The target was a peptidase A2 domain-containing protein from unclassified Candidatus Omnitrophota, possibly a single domain of it.

Target sequence: MTLLRIPYCQISTSQLPFQKHKNLPFLKVGLQNHNSQAVKLVAFIDTGAQWCLFSKSYAKILGIHDYKSGVPILISGIGGNVPQNTAYFHDLTLAIFNDQKHPNYKDAVKIDTKVGFLEKDIGVAGILGVYGFLDHFKFIANIPQQYFEIEYLF

Starting nanobody binder, numbered sequentially rather than by an antibody scheme: QVQLVESGGGLVQAGGSLRLSCAASGFTSSPKSMAWYRQAPGKEREWVAAIQVISGSTRYADSVKGRFTISRDNAKNTVYLQMNSLKPEDTAVYYCNVRAFSLDTGYENYWGQGTQVTVSA

Backbone model:
């Protein structure tokens, strides 16, 4: 089982939908459909999120004609006035690349799971939450040294 | 009601082979991964092998890689562990594990009762 040490990512938002100067644990991952459609994306690890959630724009790339064909779940925001969002859940494979610089599906850790496509965009490509990611990995945050580590325990 | 029933354990000489089976029944949600774990007396339960149902991806602990093969029956919720070139160090109770995703309750872990594998020198 391979331990990965990954630097925290500081991202300028001038070219991306992310906020400027974020120190977030970003991880390059793949989503795969059983029919061989796949996409690579950069998602952030969120220990406060229950679900793995992704931009709806990836559904068509993955051969999912209508992202709303998935099972709908209301995703509640923090605070009473935060607008609700709906995620539509589909069976997909989450691929975690052993080499973050040169991603390769052949040696990736693959987890068959359910992921949600969000009706309303949230400014990131994806969120890696408890179910389907953190429940398969030991996650160590080292903010003083500006890296995190993940280790597949399954 | 979910049930996991292991079978195929027994006593075998070093260098021999065994095939473990785990029959899964009673799932209302699709199983997403199936795995084998083992526990020797006085030791923590350790992961041995896993298979992802949709992708078909398999993974093995380093101690069994090349000797053990996990597979499943494409018509049944049954997972197998073919154990070849067995060593005395493989002696343990082998447990079937199924992790199933439920949107109502999240991931659910199910464990079998275990089957004894004893490898004599």
């Amino acid at each position: 089982m391979t331990l990965l040490r990954i630097p925290y990512c500081q991202i300028s938002t001038s070219q991306l939908p992310f906020q400027k100067h974020k120190n977030l644990p970003f991880l390059k991952v793949g989503l795969q459909n059983h029919n061989s459609q796949a996409v690579k994306l950069v998602a952030f690890i969120d220990t406060g999120a229950q679900w793995c959630l992704f931009s709806k724009s990836y559904a068509k790339i993955l051969g999912i004609h209508d992202y709303k064909s998935g099972v709908p779940i209301l995703i509640s925001g923090i605070g009473g006035n935060v607008p609700q969002n709906t995620a539509y859940f589909h069976d997909l494979t989450l691929a975690i690349f052993n080499d973050q610089k040169h991603p390769n599906y052949k040696d990736a850790v693959k987890i068959d799971t359910k992921v949600g496509f969000l009706e309303k965009d949230i400014g990131v490509a994806g969120i890696l939450g408890v179910y389907g990611f953190l429940d398969h990995f030991k996650f160590i945050a080292n903010i003083p040294q500006q890296y995190f580590e993940i280790e597949y325990l399954f | 009601q979910v049930q996991l029933v292991e079978s195929g354990g027994g006593l075998v000489q070093a260098g021999g082979s065994l095939r473990l089976s785990c029959a899964a029944s009673g799932f209302t949600s699709s199983p997403k991964s199936m795995a084998w774990y083992r526990q020797a007396p006085g030791k923590e339960r350790e992961w041995v092998a896993a298979i992802q149902v949709i992708s078909g991806s398999t993974r093995y602990a380093d101690s069994v890689k090349g000797r053990f093969t996990i597979s499943r029956d494409n018509a049944k919720n049954t997972v197998y562990l073919q154990m070849n070139s067995l060593k005395p160090e493989d002696t343990a109770v082998y447990y079937c594990n199924v992790r199933a995703f439920s949107l109502d309750t999240g991931y659910e872990n199910y464990w079998g009762q275990g089957t004894q594998v004893t490898v004599s020198a």

All structures and binding outcomes here were computational predictions, not assay measurements.

The binder bearing I to L at position 54, S to G at 55 and R to D at 99 was predicted to bind far worse than the starting design, which remained the reference. No reliable pose emerged. In CDR2, I54 and S55 had hydrogen-bonded to target D112, while R99 in CDR3 had bonded to the backbone of target D135. Losing the serine hydroxyl or bringing an acid near D135 could each have been costly.

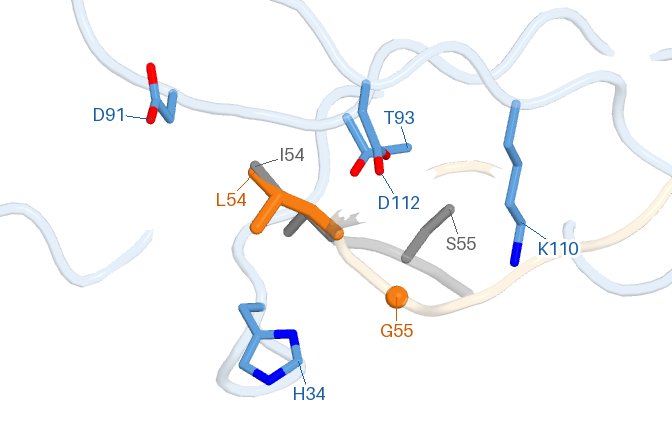
I to L at 54 and S to G at 55, overlaid on the reference pose near target H34 and D112, with old side chains gray, new ones orange and target residues blue. These views use one predicted model apiece and draw its polar contacts as dashes; the discussion ignores those that don't recur across predictions.

Predicted binding after S to D at position 30, I to L at 54 and Y to R at 107 improved greatly, and this mutant became the reference. In CDR1, S30 had lacked a steady contact, whereas D30 formed a salt bridge with target K114, despite the nearby acid D91. L54 kept the backbone bond to target D112 and added contact with H34. In CDR3, R107 gave up the tyrosine's broad contacts, including target T113 and H136, but hydrogen-bonded to the backbone of D135, an acid suited to its charge. No single substitution could be credited.

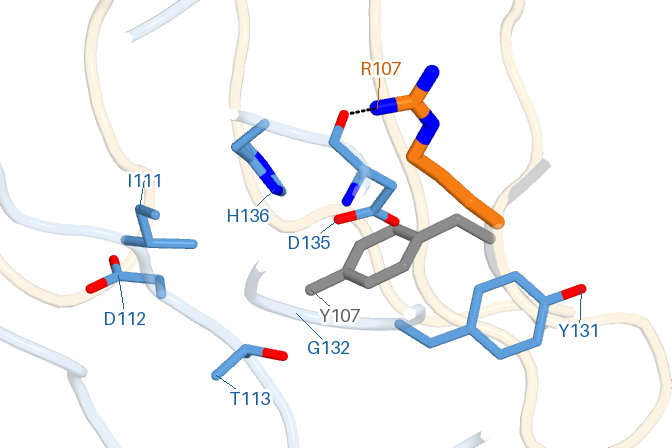
Y to R at 107, with target T113, Y131, D135 and H136.

For the mutant with D to E at position 30 and L to E at 54, predicted binding weakened sharply, leaving no trustworthy pose. E54 put a negative charge where leucine had rested against target D112, suggesting repulsion. The longer E30 may also have disturbed the salt bridge to target K114.

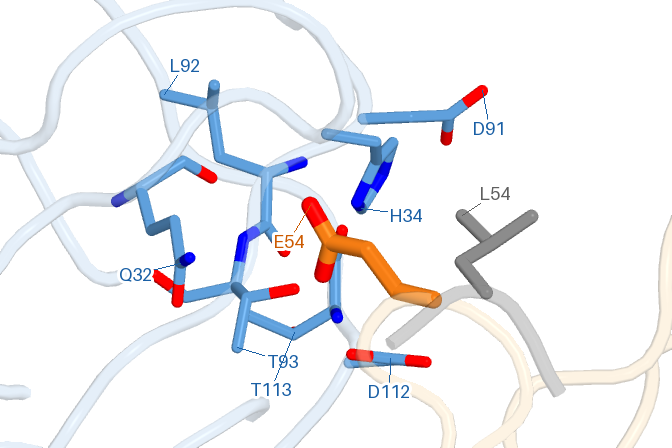
L to E at 54, overlaid on the reference pose near target H34, D91 and D112.

The binder bearing Q to D at position 52 and L to Y at 54 was expected to hold the target far less well than the reference. Its placement was unresolved. In CDR2, Q52 had hydrogen-bonded to the backbone of target D112, a role that a shorter, charged aspartate might not fill. Tyrosine may also have been too bulky beside target H34.

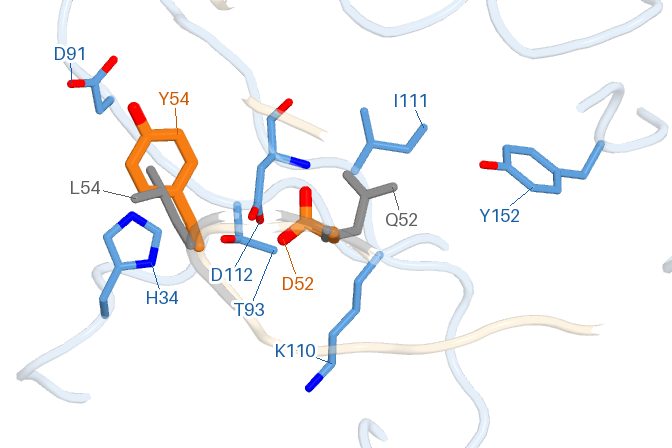
L to Y at 54 and Q to D at 52, overlaid on the reference pose near target H34, K110 and D112.

Modelled binding after F to D at position 101 deteriorated severely, with no dependable pose. This CDR3 phenylalanine had lain against target W51, K114 and Y131. The lone substitution suggested that the patch needed nonpolar cover, and that a possible charge pair with K114 was no replacement.

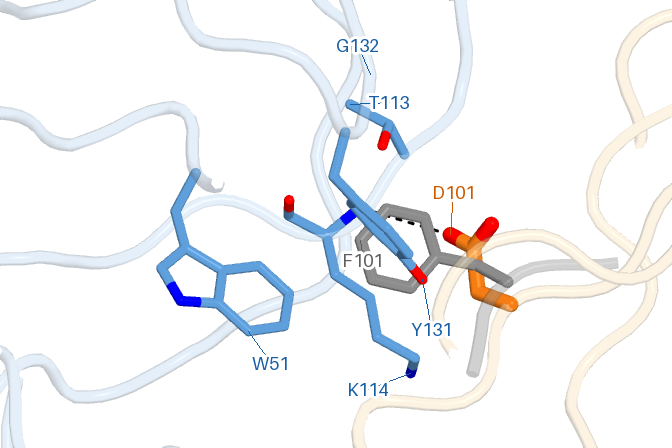
F to D at 101, with target W51, K114 and Y131.

For the mutant with K to R at position 32 and S to L at 55, computed binding fell steeply, and the complex was left uncertain. In CDR1, K32 had formed a salt bridge with target D91 while lying close to the positive K114. Arginine kept the charge but added bulk, and L55 removed a hydroxyl that could bond to target D112. Either might have been responsible.

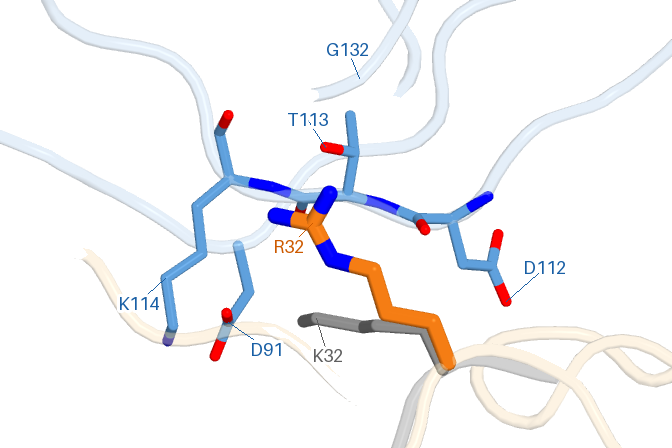
K to R at 32, overlaid on the reference pose near target D91, T113 and K114.

The binder bearing K to R at position 32, S to M at 102 and L to I at 103 was predicted to bind much more weakly than the reference. No convincing pose was found. In CDR3, S102 had only grazed target W51, but L103 had nestled among W51, V71, F89 and K114, where isoleucine's earlier branch might fit poorly. R32 again accompanied a loss without being tested alone.

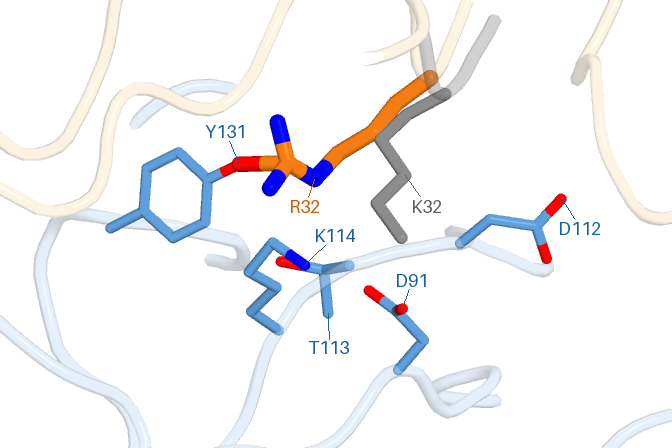
K to R at 32, with target D91, D112 and K114.

Predicted binding after F to L at position 101 improved, and the mutant became the reference. L101 retained the ring's contacts with target W51, K114 and Y131 and added T113 and G132. Binder S33 and A35 also gained contact with target F154. A smaller, still hydrophobic side chain apparently let the surfaces settle closer, consistent with the earlier loss on introducing aspartate.

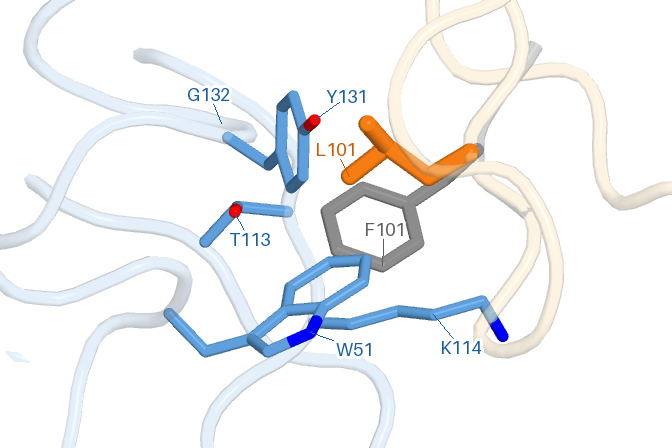
F to L at 101, with target W51, T113, K114, Y131 and G132.

For the mutant with S to D at position 55 and S to I at 57, expected binding dropped sharply, without a credible pose. S55 had touched target T93 and hydrogen-bonded to D112, so aspartate probably set two acids against each other. The effect of isoleucine, replacing a CDR2 serine beside target K110, could not be separated.

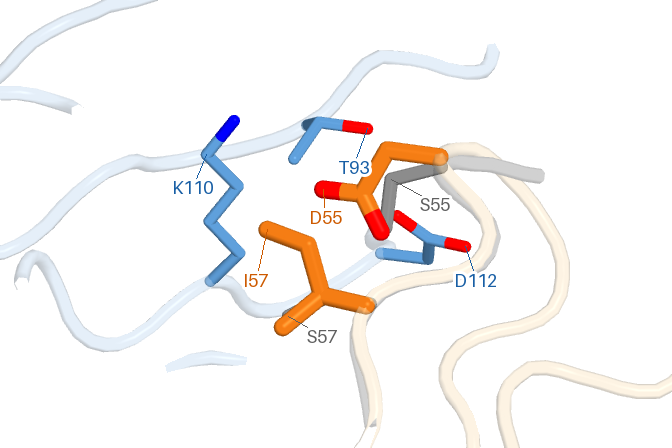
S to D at 55 and S to I at 57, overlaid on the reference pose near target T93, K110 and D112.

The binder bearing D to Q at position 30 and S to W at 57 was modelled as binding worse than the reference. Neutral Q30 lost the salt bridge to target K114 and merely brushed D91. W57 reached beyond target K110 to V109 and Y152, but binder S33 and A35 lost target F154. The larger ring's extra contacts apparently did not offset these losses.

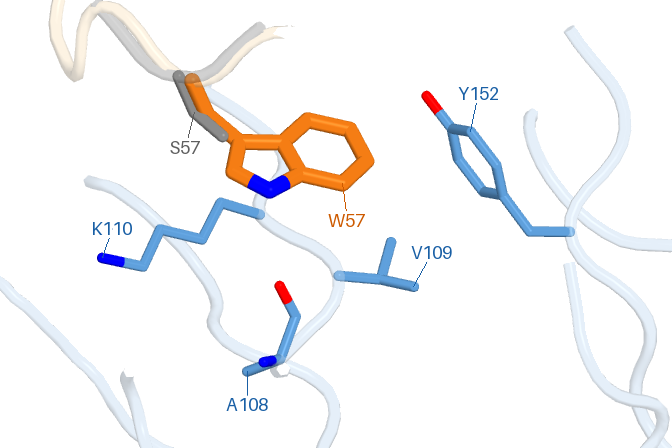
S to W at 57, with target V109, K110 and Y152.

Computed binding after S to D at position 57, R to P at 59 and R to K at 107 declined drastically, and no pose could be trusted. R59 in CDR2 had leaned on target Y152, and R107 on Y131 and D135. Proline may have distorted the backbone, while lysine lacked arginine's flat, hydrogen-bonding head. An acid at 57, next to target K110, did not rescue the combination.

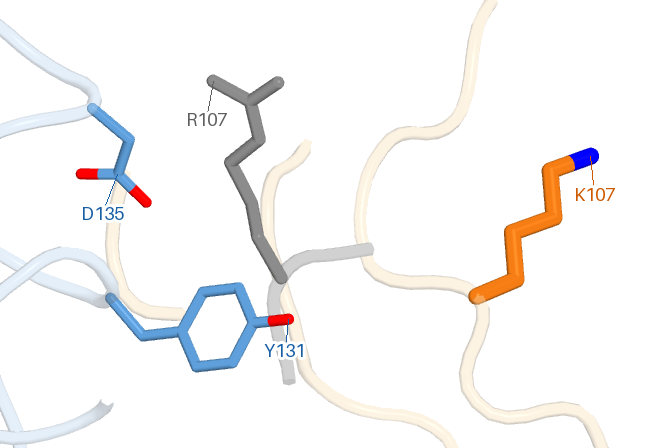
R to K at 107, overlaid on the reference pose near target Y131 and D135.

For the mutant with S to Y at position 55, S to E at 57 and L to I at 103, predicted binding was far weaker and the docking uncertain. Tyrosine may have crowded the space serine occupied by target T93 and D112. I103 also reshaped a side chain whose hydrophobic partners now included target I73. The part played by E57 was unclear.

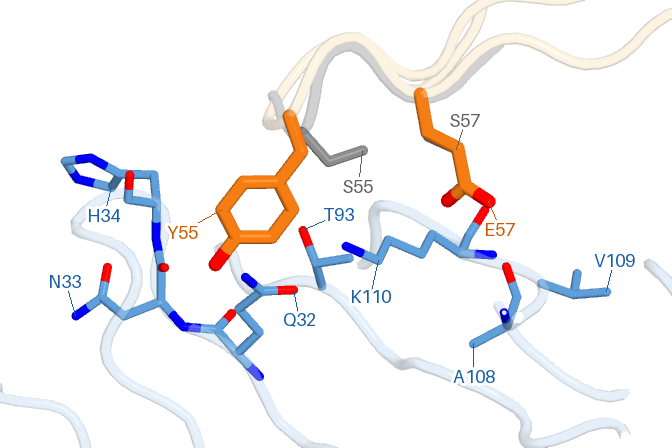
S to Y at 55 and S to E at 57, overlaid on the reference pose near target H34, T93 and K110.

The binder bearing S to D at position 57 and L to N at 103 was expected to bind far worse than the reference. It had no well-defined pose. Asparagine resembled leucine in size but offered a polar amide to target W51, V71, I73 and F89, a plausible mismatch. D57 could also have contributed, since every mutant with an acid there had lost ground.

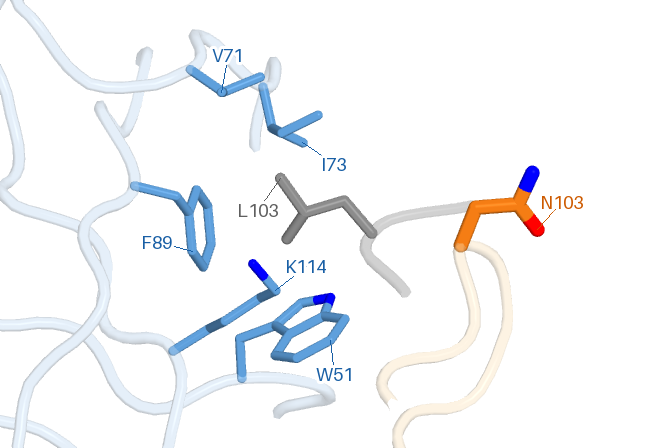
L to N at 103, overlaid on the reference pose near target W51, V71, I73 and F89.

Modelled binding after V to T at position 53 and N to D at 109 improved, making this mutant the reference. In CDR2, T53 kept valine's backbone bond to target D112, and position 109 in CDR3 had no steady contact before or after, so direct contacts did not explain the gain. Elsewhere, binder L54 gained a backbone bond to target H34, and binder R99 traded close contact with target F154 for a hydrogen bond to H136. The effect may have been indirect.

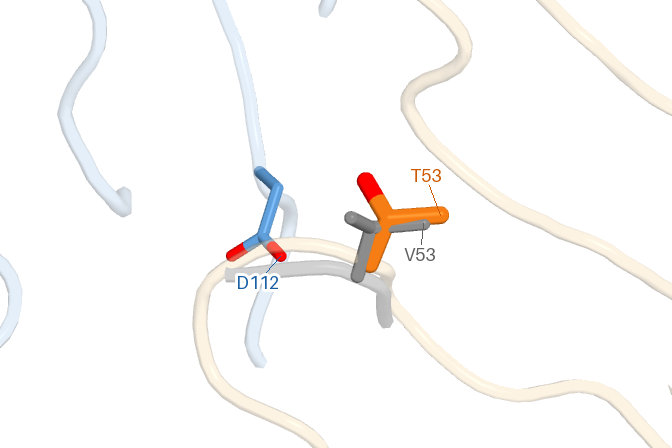
V to T at 53, with target D112.

For the mutant with Q to G at position 52 and S to D at 102, computed binding fell heavily, and its orientation was unreliable. Glycine removed the side chain that had bonded to the backbone of target D112 and may have loosened CDR2. D102 added a charge at the edge of target W51, another possible cost.

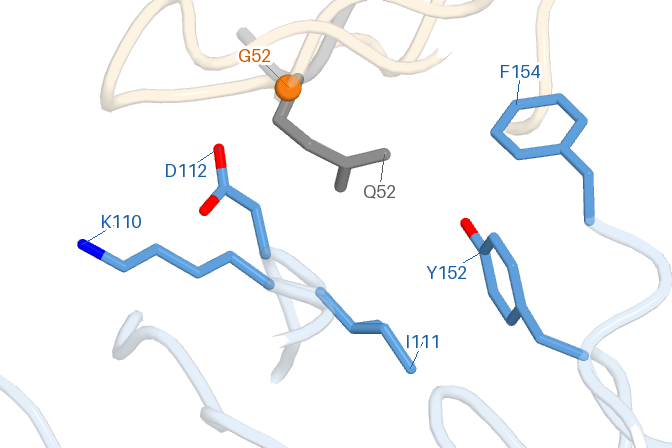
Q to G at 52, overlaid on the reference pose near target K110, I111 and D112.

The binder bearing K to M at position 32 was predicted to bind about as well as the reference, which was retained. M32 still lay against target D112, T113 and K114, but lost the salt bridge to D91 and a bond to the T113 backbone. Binder L54 also lost its bond to target H34. Relief of repulsion from target K114 may have balanced these losses.

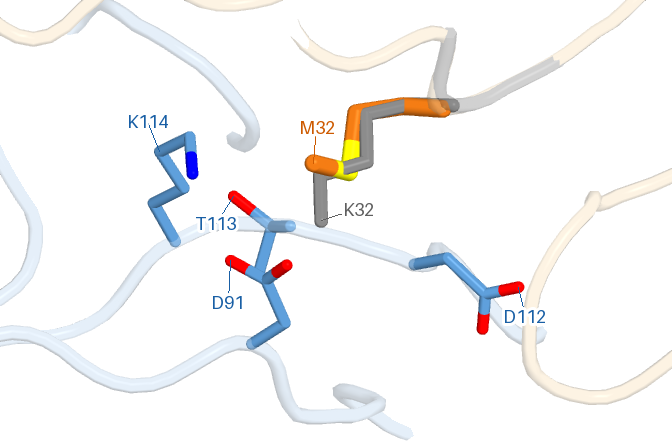
K to M at 32, with target D91, D112, T113 and K114.

Expected binding after L to A at position 54 deteriorated greatly, with no secure pose. Leucine had filled the space among target H34, D91, L92 and D112. Alanine could in principle make the same backbone bonds, so the missing side-chain bulk was the likely cause.

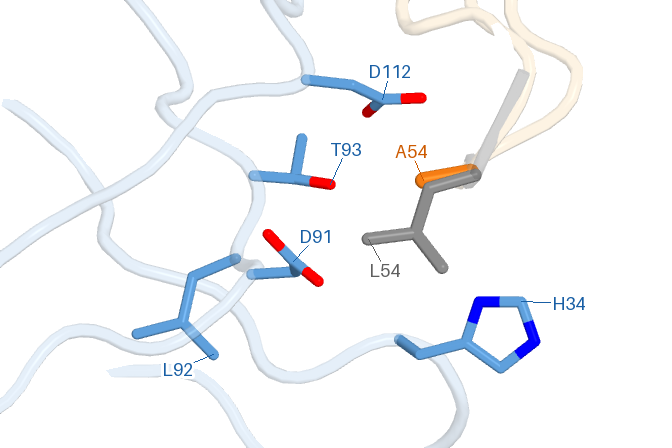
L to A at 54, overlaid on the reference pose near target H34, D91, L92 and D112.

For the mutant with A to L at position 50, L to I at 54 and S to T at 57, predicted binding weakened. In CDR2, A50 had touched target F154, whereas L50 only skimmed Y152, and binder S33 and A35 lost F154 too, suggesting crowding. I54 kept contact with target H34 and D112 but lost D91, L92 and the bond to H34. T57 still met target K110.

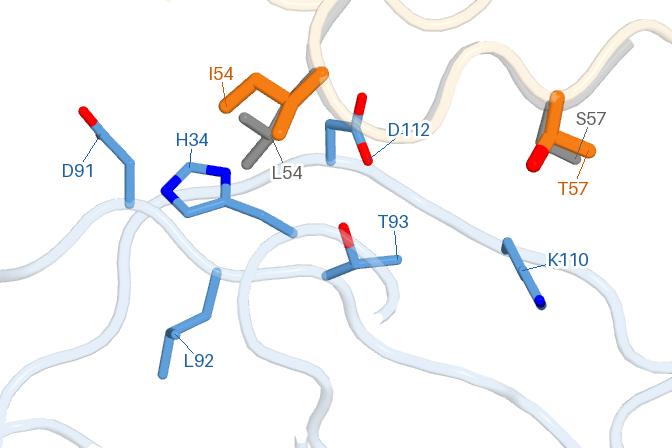
L to I at 54 and S to T at 57, with target H34, L92, K110 and D112.

The best design overall carried S to D at 30, V to T at 53, I to L at 54, F to L at 101, Y to R at 107 and N to D at 109. It had a confidently modelled interface and was predicted to bind far better than the start.

Final sequence: QVQLVESGGGLVQAGGSLRLSCAASGFTSDPKSMAWYRQAPGKEREWVAAIQTLSGSTRYADSVKGRFTISRDNAKNTVYLQMNSLKPEDTAVYYCNVRALSLDTGREDYWGQGTQVTVSA

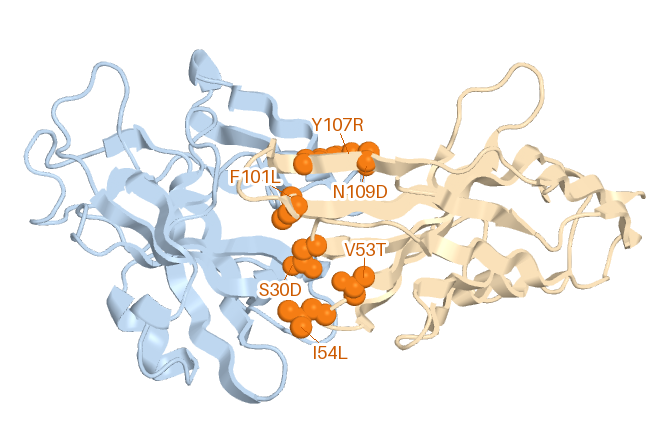
The final complex, with the target pale blue, the binder pale orange and side chains differing from the start as orange spheres.

The predictions favored a binder that gripped target D112 with hydrogen bonds from CDR2 positions 52 to 55, with glutamine at 52, leucine filling the space at 54 and a small hydroxyl at 55. They favored leucines at binder 101 and 103 over the hydrophobic patch around target W51, and small residues at binder 33, 35 and 50 leaving room for target F154. Binder D30 opposite target K114 and binder R107 opposite target D135 supplied complementary charges, though neither was tested alone. Binder position 32 accepted either lysine or methionine.

The clearest things to avoid were an acid at binder 101 and shrinking 54 to alanine. Evidence from combined substitutions also argued, less firmly, against acids at 52, 54, 55 or 57, bulky residues at 50 or 55, arginine at 32, and replacing the leucine at 103.